# A nanobody against a phytoplasma DUF2963 protein

The target is a DUF2963 domain-containing protein from Candidatus Phytoplasma sp. AldY-WA1, possibly one domain of it.

Target sequence: MKFKKHTRKHGYKIIEEYNSNNQLIKQTTYYTDDKTIWYITEYNEHGKLIKETTYNFDGTINCIKEFNEDKKIIKKTCYYFNYKTI

Starting nanobody (VHH): QVQLQESGGGLVQAGGSLRLSCAASGTSIDLYLMGWYRQAPGKERELVAGIPSETAAYYADSVKSRFTISRDNAKNTVYLQMNSLKPEDTAVYYCAAEDLGASGKEYWGQGTQVTVSS

Folding the sequences together gives this model.
Amino acid sequence: MKFKKHTRKHGYKIIEEYNSNNQLIKQTTYYTDDKTIWYITEYNEHGKLIKETTYNFDGTINCIKEFNEDKKIIKKTCYYFNYKTI
Amino acid sequence: QVQLQESGGGLVQAGGSLRLSCAASGTSIDLYLMGWYRQAPGKERELVAGIPSETAAYYADSVKSRFTISRDNAKNTVYLQMNSLKPEDTAVYYCAAEDLGASGKEYWGQGTQVTVSS
Repeated sequence: MKFKKHTRKHGYKIIEEYNSNNQLIKQTTYYTDDKTIWYITEYNEHGKLIKETTYNFDGTINCIKEFNEDKKIIKKTCYYFNYKTI
Repeated sequence: QVQLQESGGGLVQAGGSLRLSCAASGTSIDLYLMGWYRQAPGKERELVAGIPSETAAYYADSVKSRFTISRDNAKNTVYLQMNSLKPEDTAVYYCAAEDLGASGKEYWGQGTQVTVSS
């Protein structure tokens, strides 16, 4: 049973998604306009961070980071002026 | 053990500039949401600027266009360039690192005082 939880941290809006075992699988964090996504973090079934997607205020993607089980970045794709960087 | 060391605070005239630095040790800042917070006397601590990656910076409305947060992952350091300073910017400024993992553990510096005189 999947569910969402709305919370705030330091004034900014956070939406958390949990699996049926009450484990956090996704966090969406907003800029303080409460509408524009700032960053998204995703977790596996063991609570390990697997992906971070960051967004510019205009809604375009800034960077995507992928992680292994040892919290090491295994892939990082960043877009400067909407160009992909590897 | 993550440790954060702020520097660069001080007394400055209104309209002036300061650059704060936050040197991190014990980890790579690329694994954290790095941020600058401030607390004025009698007020709650507030997020001033945050940077979860290279250029996706957030700024509080009160500092937009005047402050710039940046990070240098190679030097493991985060900066806050503060331009056009106003007396209402007077506060203790804290560097913070938020773990992006599920725990969300936060690490804080000791703070550096910024005082803006009119």

## The site

The site lies mostly on the target's strands. The binder's CDR2 covers an aromatic patch around target Y31, W38 and Y39 and reaches T54 and N62. Acidic residues from all three CDRs pair with the target's K9, K65, K71 and K76, while the framework touches target H10 and Y12. Numbering is sequential along each chain, with no antibody scheme.

Nothing is measured in the lab: the structures are predicted, and every effect is judged from the computed interface. Each step mutates the working design, the best so far, and is compared with it.

## The CDR3 glycines and CDR2

Step 1 combines E98K, G101F and G104N, and predicted binding is far weaker. The model finds no reliable placement for the binder. Its E98 had formed a salt bridge with target K9 and a hydrogen bond to Y12, so a lysine there probably meets repulsion. Replacing two glycines may also restrict CDR3, and the three effects cannot be separated.

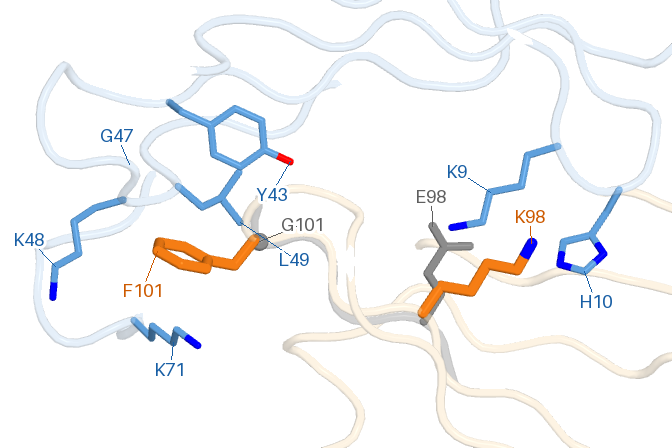
E98K and G101F near target K9, H10, Y43 and L49, with old side chains gray, new ones orange and target residues blue. These views use one predicted model apiece and draw its polar contacts as dashes; the discussion ignores those that don't recur across predictions.

Step 2, with T55G, G101S and G104L, scores far below the working design, again without a trustworthy pose. Binder T55 had hydrogen-bonded to target N62, and the G104 backbone to target K9. Both steps replace G101 and G104, which suggests that CDR3 needs the compactness or flexibility of at least one.

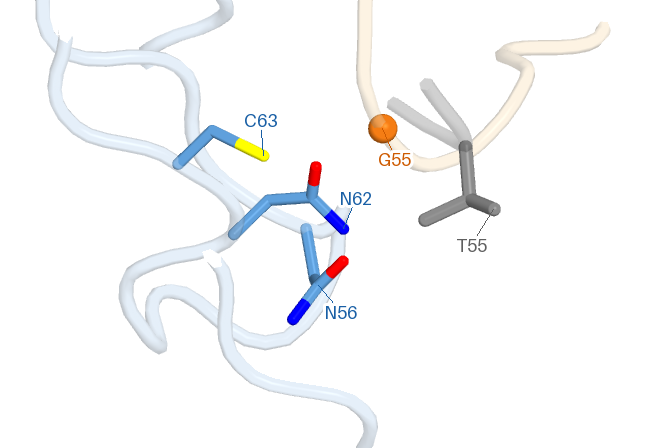
T55G beside target N56, N62 and C63.

Step 3 makes P52V in CDR2, and the modelled interface improves. Valine rests on target W38, Y39 and T54 just as proline did, so the contacts leave the gain unexplained. It may fit that surface more closely, or free the backbone from the proline ring. V52 enters the working design.

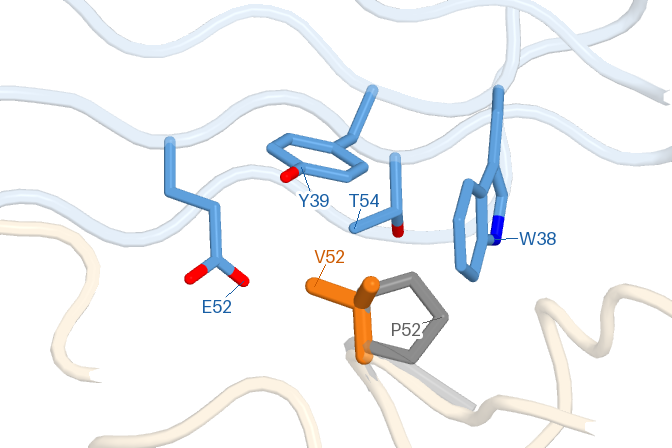
P52V against target W38, Y39, E52 and T54.

Step 4 brings L31D, G101S and S103T, with a strongly negative predicted effect. Binder L31 had packed on target I73, which aspartate only grazes. S101 makes little contact, like the glycine before it, and position 103 has no stable partner either way. Lost packing or an altered CDR3 shape could be responsible. The working design stays.

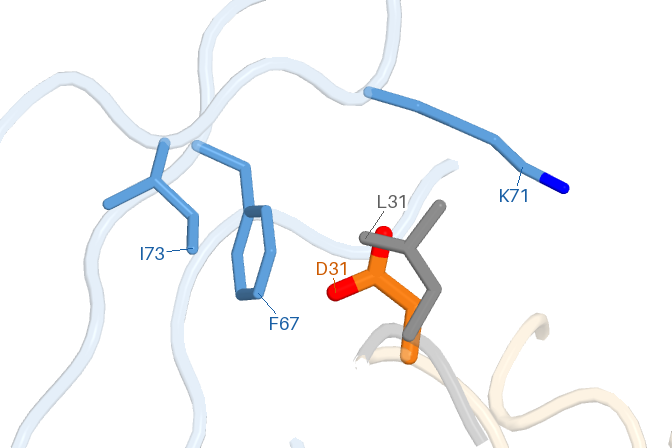
L31D near target F67, K71 and I73.

Step 5 tries G50W, V52I and G101L, and the modelled interface deteriorates sharply, leaving no dependable pose. Binder G50 had just brushed target W38, with V52 packed on the same ring, so added bulk may crowd this spot. G101 is also replaced again, and no single cause can be assigned.

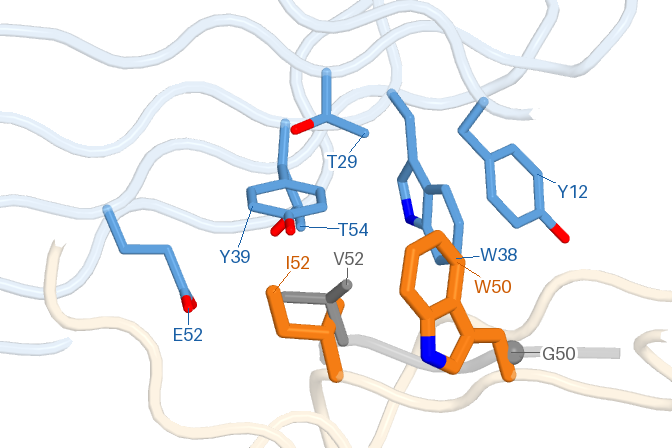
V52I and G50W near target Y12, W38, Y39 and T54.

## CDR3 and the target's aromatic face

In step 6, K105P is predicted to impair binding severely. The binder's lysine had no lasting contact, whereas proline packs on target H10. However, binder A102 leaves target Y43 and G47 and bonds to K9 through its backbone, and binder A56 loses its hydrogen bond to W38. Proline appears to reshape CDR3 at a cost that outweighs the new contact, and K105 is kept.

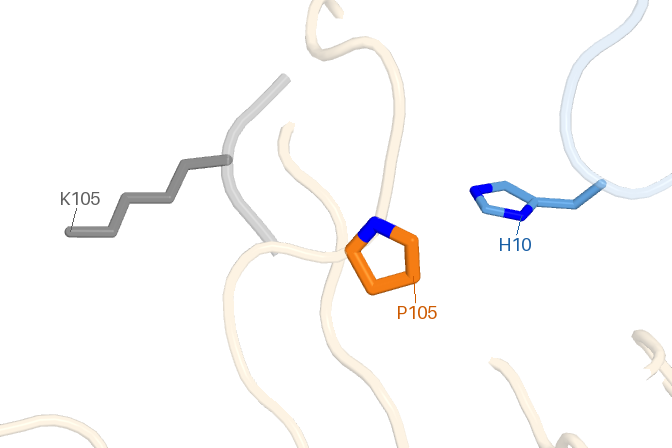
K105P beside target H10, with the old binder laid onto the new pose.

Step 7 joins S53P, Y58S and L100Y, and scores below the working design. Binder Y100 adds packing on target L49 and E52 and a hydrogen bond to E52. Meanwhile P53 gives up serine's hydrogen bonds to target T54 and N62, and S58 no longer reaches target Y12. Binder D30 also loses its salt bridges to K65 and K76. These losses plausibly exceed the gains, and none of the three is adopted.

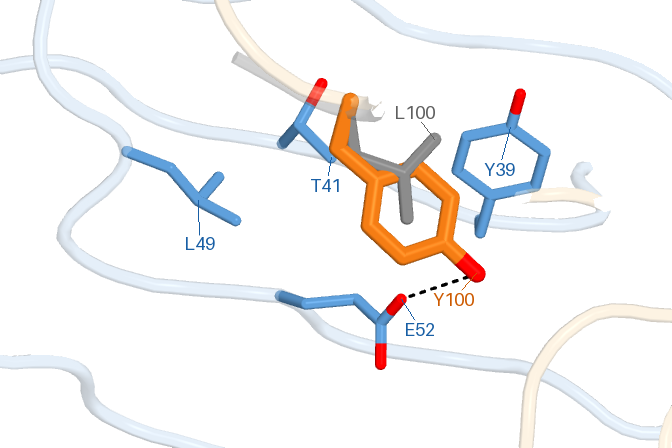
L100Y among target Y39, T41, L49 and E52.

With L33H in step 8, predicted binding is much weaker. Binder L33 had packed on target W38 and Y39. Histidine keeps Y39 and hydrogen-bonds to it and to E52, but leaves W38, while binder E98 loses its bond to target Y12. This aromatic patch seems to suit a nonpolar partner better than a polar ring, so leucine stays.

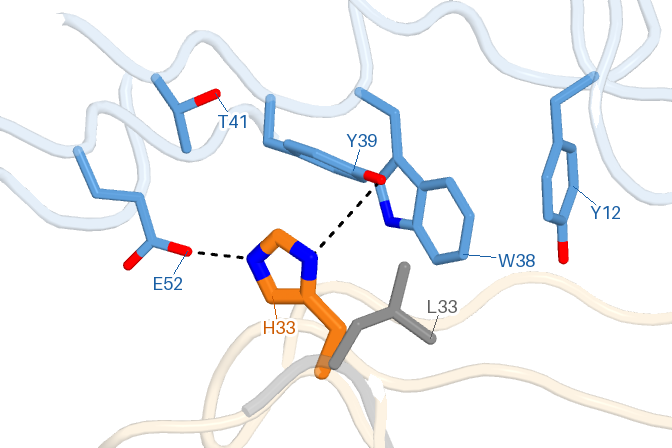
L33H among target Y12, W38, Y39 and E52.

## CDR2 beside target Y31 and W38

Step 9 introduces A56S, Y58N and D99E, and the predicted effect is positive. Binder S56 hydrogen-bonds to target Y31, W38 and the Y55 backbone, where alanine offered only a backbone bond to W38. N58 retains tyrosine's packing on target Y12, Y31 and W38 and adds bonds to the backbone of Y30 and T32. E99 keeps the salt bridge to target K71.

Some contacts go, including binder D30 with target K76 and binder L31 with I73. The richer CDR2 hydrogen bonding is a likely source of the gain, though no mutation is tested alone. All three are carried forward.

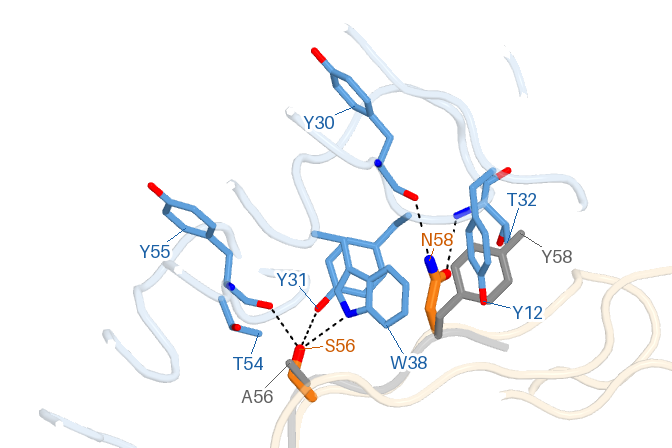
Y58N and A56S beside target Y30, Y31, T32, W38 and Y55.

Step 10 makes D30Y, S53D and S56N, and the modelled interface deteriorates markedly. Binder Y30 trades the salt bridge with target K65 for packing on I73. D53 loses serine's bond to target N62 and puts a negative charge near target E52. N56 preserves serine's hydrogen bonds, though not its packing on N62, so the two charge changes are the likelier culprits. The set is dropped.

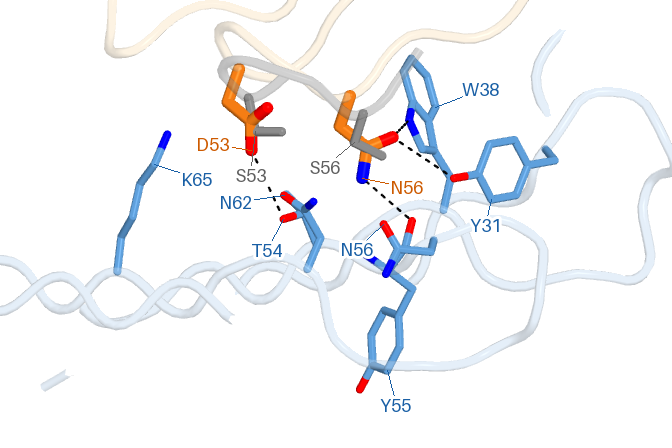
S56N and S53D near target Y31, W38, Y55, N62 and K65.

Step 11, with N58L, E99D and K105E, scores far below the working design. Binder L58 still packs on target Y31 and W38, but it leaves Y12 and cannot make asparagine's bonds to the Y30 and T32 backbone. D99 still pairs with target K71, and E105 finds no regular partner. The contacts point toward position 58 without ruling out the other two, and the working design is unchanged.

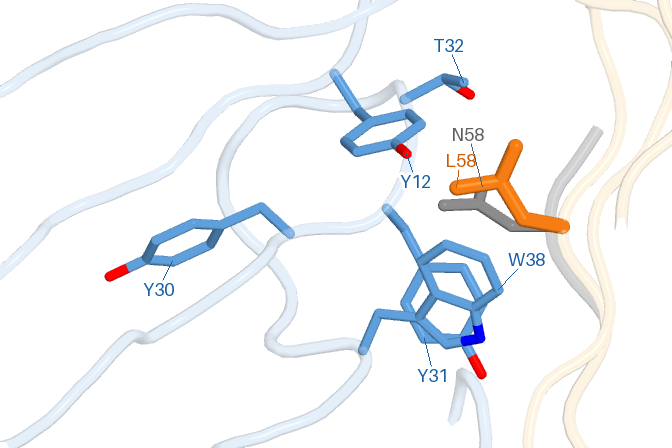
N58L among target Y12, Y30, Y31, T32 and W38.

## CDR1, CDR3 and the target's lysines

Step 12 combines L31Q, T55D and L100F, and predicted binding is about the same. Binder Q31 gains a hydrogen bond to the backbone of target K71. F100 packs on target T41 and Y43 as well as Y39, but lacks leucine's backbone bond to Y43. D55 loses threonine's contacts with target N62 and Y80. Gains and losses may cancel, and nothing is carried forward.

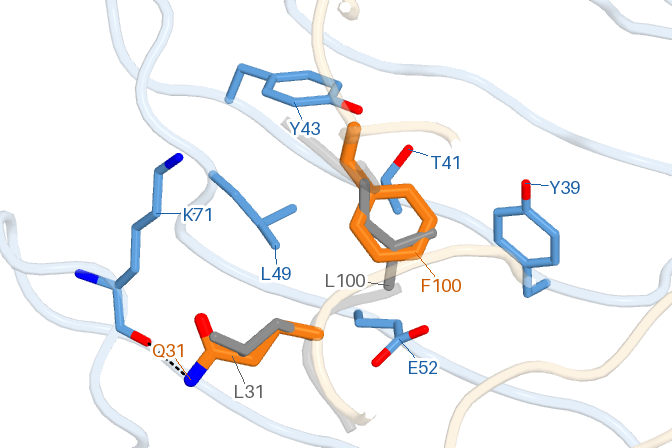
L100F and L31Q with target Y39, T41, Y43 and K71.

Step 13 applies K105P to the current working design, and predicted binding is weaker. Proline again meets target H10, and binder A102 again leaves Y43 and G47. Binder E106 also loses its salt bridge to target K9, although CDR1 recovers some contacts. The penalty is smaller than in step 6, but the repeat supports a distortion of CDR3. K105 remains.

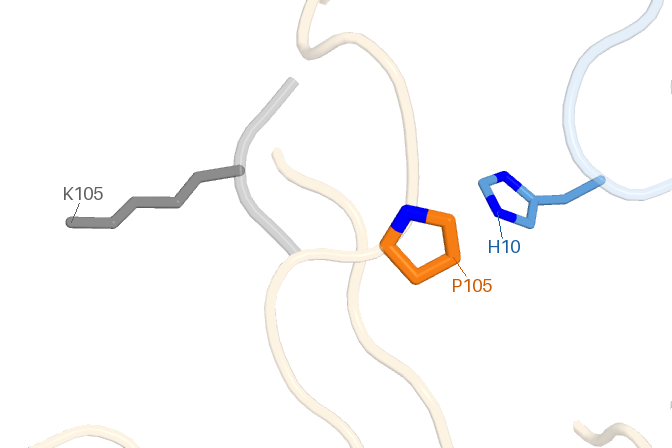
K105P next to target H10, with the old binder superposed on the new pose.

Step 14 tests L31D alone, and the predicted effect is neutral. By now binder L31 only skims target K71, and aspartate likewise skims K65 and F67. The salt bridge from binder E99 to K71 disappears without an evident net cost, and leucine is retained. This casts suspicion on the CDR3 mutations of step 4, although L31 was better packed in that background.

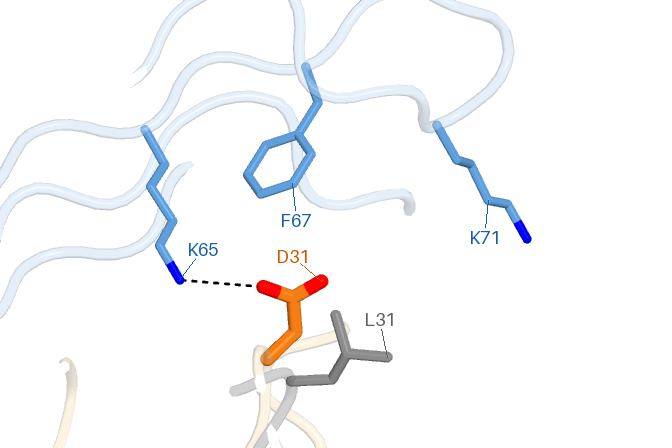
L31D near target K65, F67 and K71.

## CDR2 along the target's strands

In step 15, S28D, S53T and S103T together are predicted to improve binding. Binder T53 keeps serine's hydrogen bond to target N62 and adds packing on T54 and C63, as suits its extra methyl group. In CDR1, D30 regains target K76 and L31 regains I73. Neither D28 nor T103 holds a contact, so T53 is the most direct explanation, though indirect effects are possible. All three join the working design.

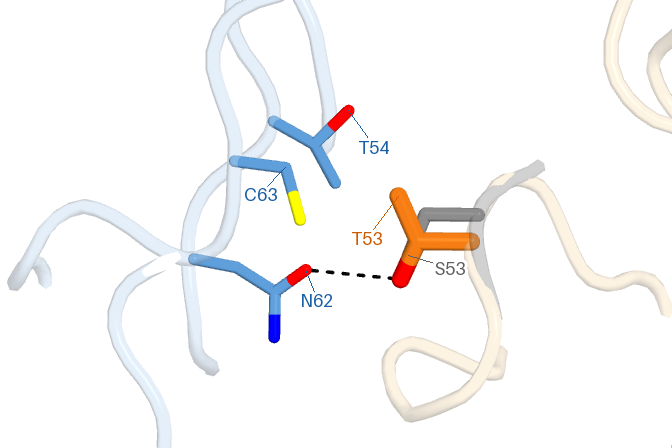
S53T against target T54, N62 and C63.

Step 16 makes Y59F, which scores level with the working design. Binder residue 59 bonds to target T32 through its backbone, so removing the side-chain hydroxyl leaves that bond intact. Binder T53 loses its packing on C63 with little apparent consequence. Tyrosine stays.

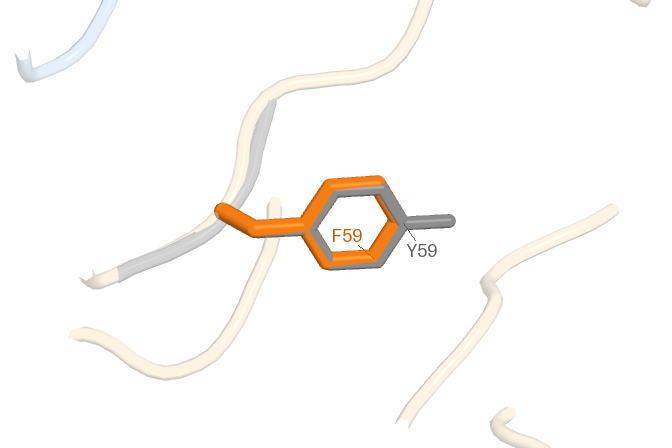
Y59F, with no target residue close enough to be drawn.

Step 17 tries G50V, and the modelled interface deteriorates greatly. Valine packs on target W38, which glycine scarcely reached. However, binder S56 loses its contacts with target Y55 and N62, and binder A102 comes off Y43. Consistent with the tryptophan in step 5, a side chain here seems to wedge the surfaces out of register. G50 is kept.

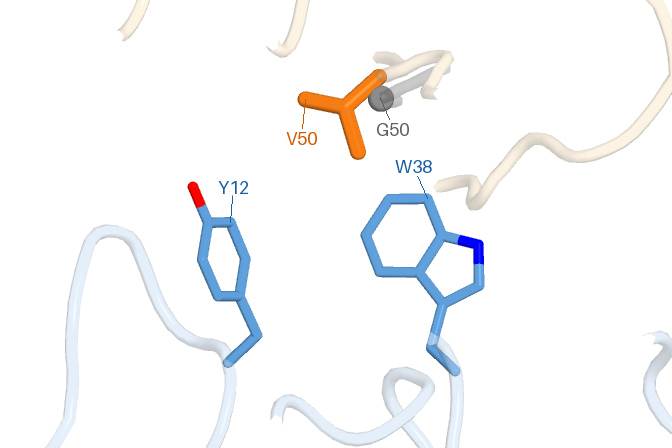
G50V beside target Y12 and W38.

Step 18 makes S56R, and predicted binding is far weaker. The binder's arginine reaches target N56 and bonds to W38 through its backbone, but gives up serine's bonds to Y31 and Y55. Binder D30 also loses contacts with target K65, I73 and K76. The long, charged side chain probably shifts the binder at a spot better suited to a short one, and it is not adopted.

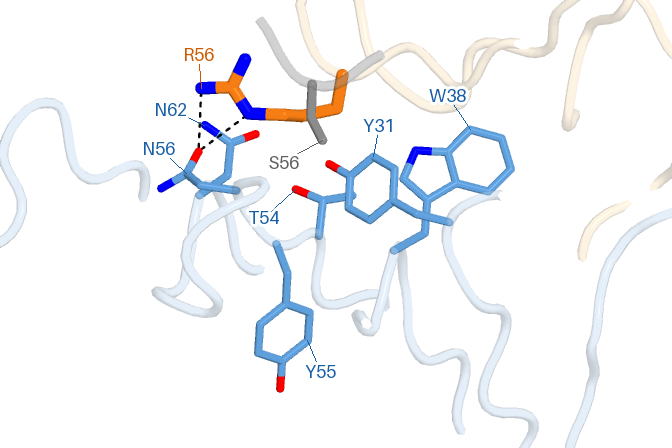
S56R among target Y31, W38, Y55, N56 and N62.

## The whole complex

The best design is the one from step 15, carrying S28D, P52V, S53T, A56S, Y58N, D99E and S103T. It scores far above the starting nanobody, and its interface is predicted with confidence.

Final sequence: QVQLQESGGGLVQAGGSLRLSCAASGTDIDLYLMGWYRQAPGKERELVAGIVTETSANYADSVKSRFTISRDNAKNTVYLQMNSLKPEDTAVYYCAAEELGATGKEYWGQGTQVTVSS

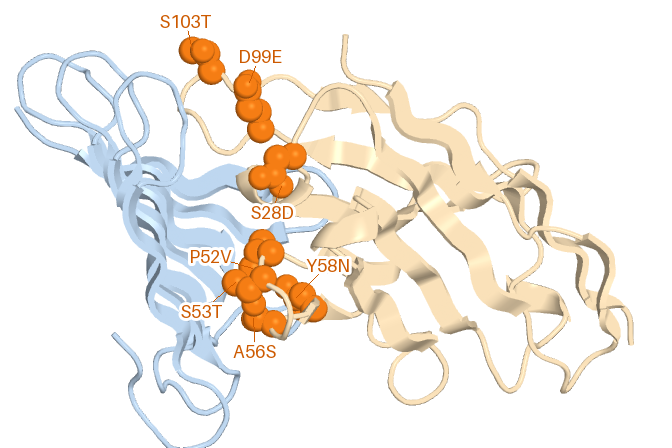
The final complex, with the target pale blue, the binder pale orange and side chains that differ from the start as orange spheres.

## What the target wants

The predictions favor a compact CDR2 against the target's aromatic patch. At target W38, they prefer nonpolar residues at binder 33 and 52, here leucine and valine, and glycine at 50. Around these, they favor small polar side chains: T53 for target T54 and N62, S56 for Y31, W38 and Y55, and N58 for the Y30 and T32 backbone. Those three were each gained in combination, so their separate worth is less certain.

The favored design also meets the target's lysines with acids: binder D30 at K65 and K76, E54 at K76, E98 and E106 at K9, and E99 at K71. In CDR3, L100 and A102 rest on target Y39 and Y43. Binder positions 31 and 59 appear more tolerant.

The predictions disfavor added bulk at binder 50, histidine at 33, arginine at 56 and proline at 105, even though each can make new contacts. On evidence from combined mutations only, they also argue against replacing G101 or G104, removing the acid at 30 or 98, and placing an acid near target E52.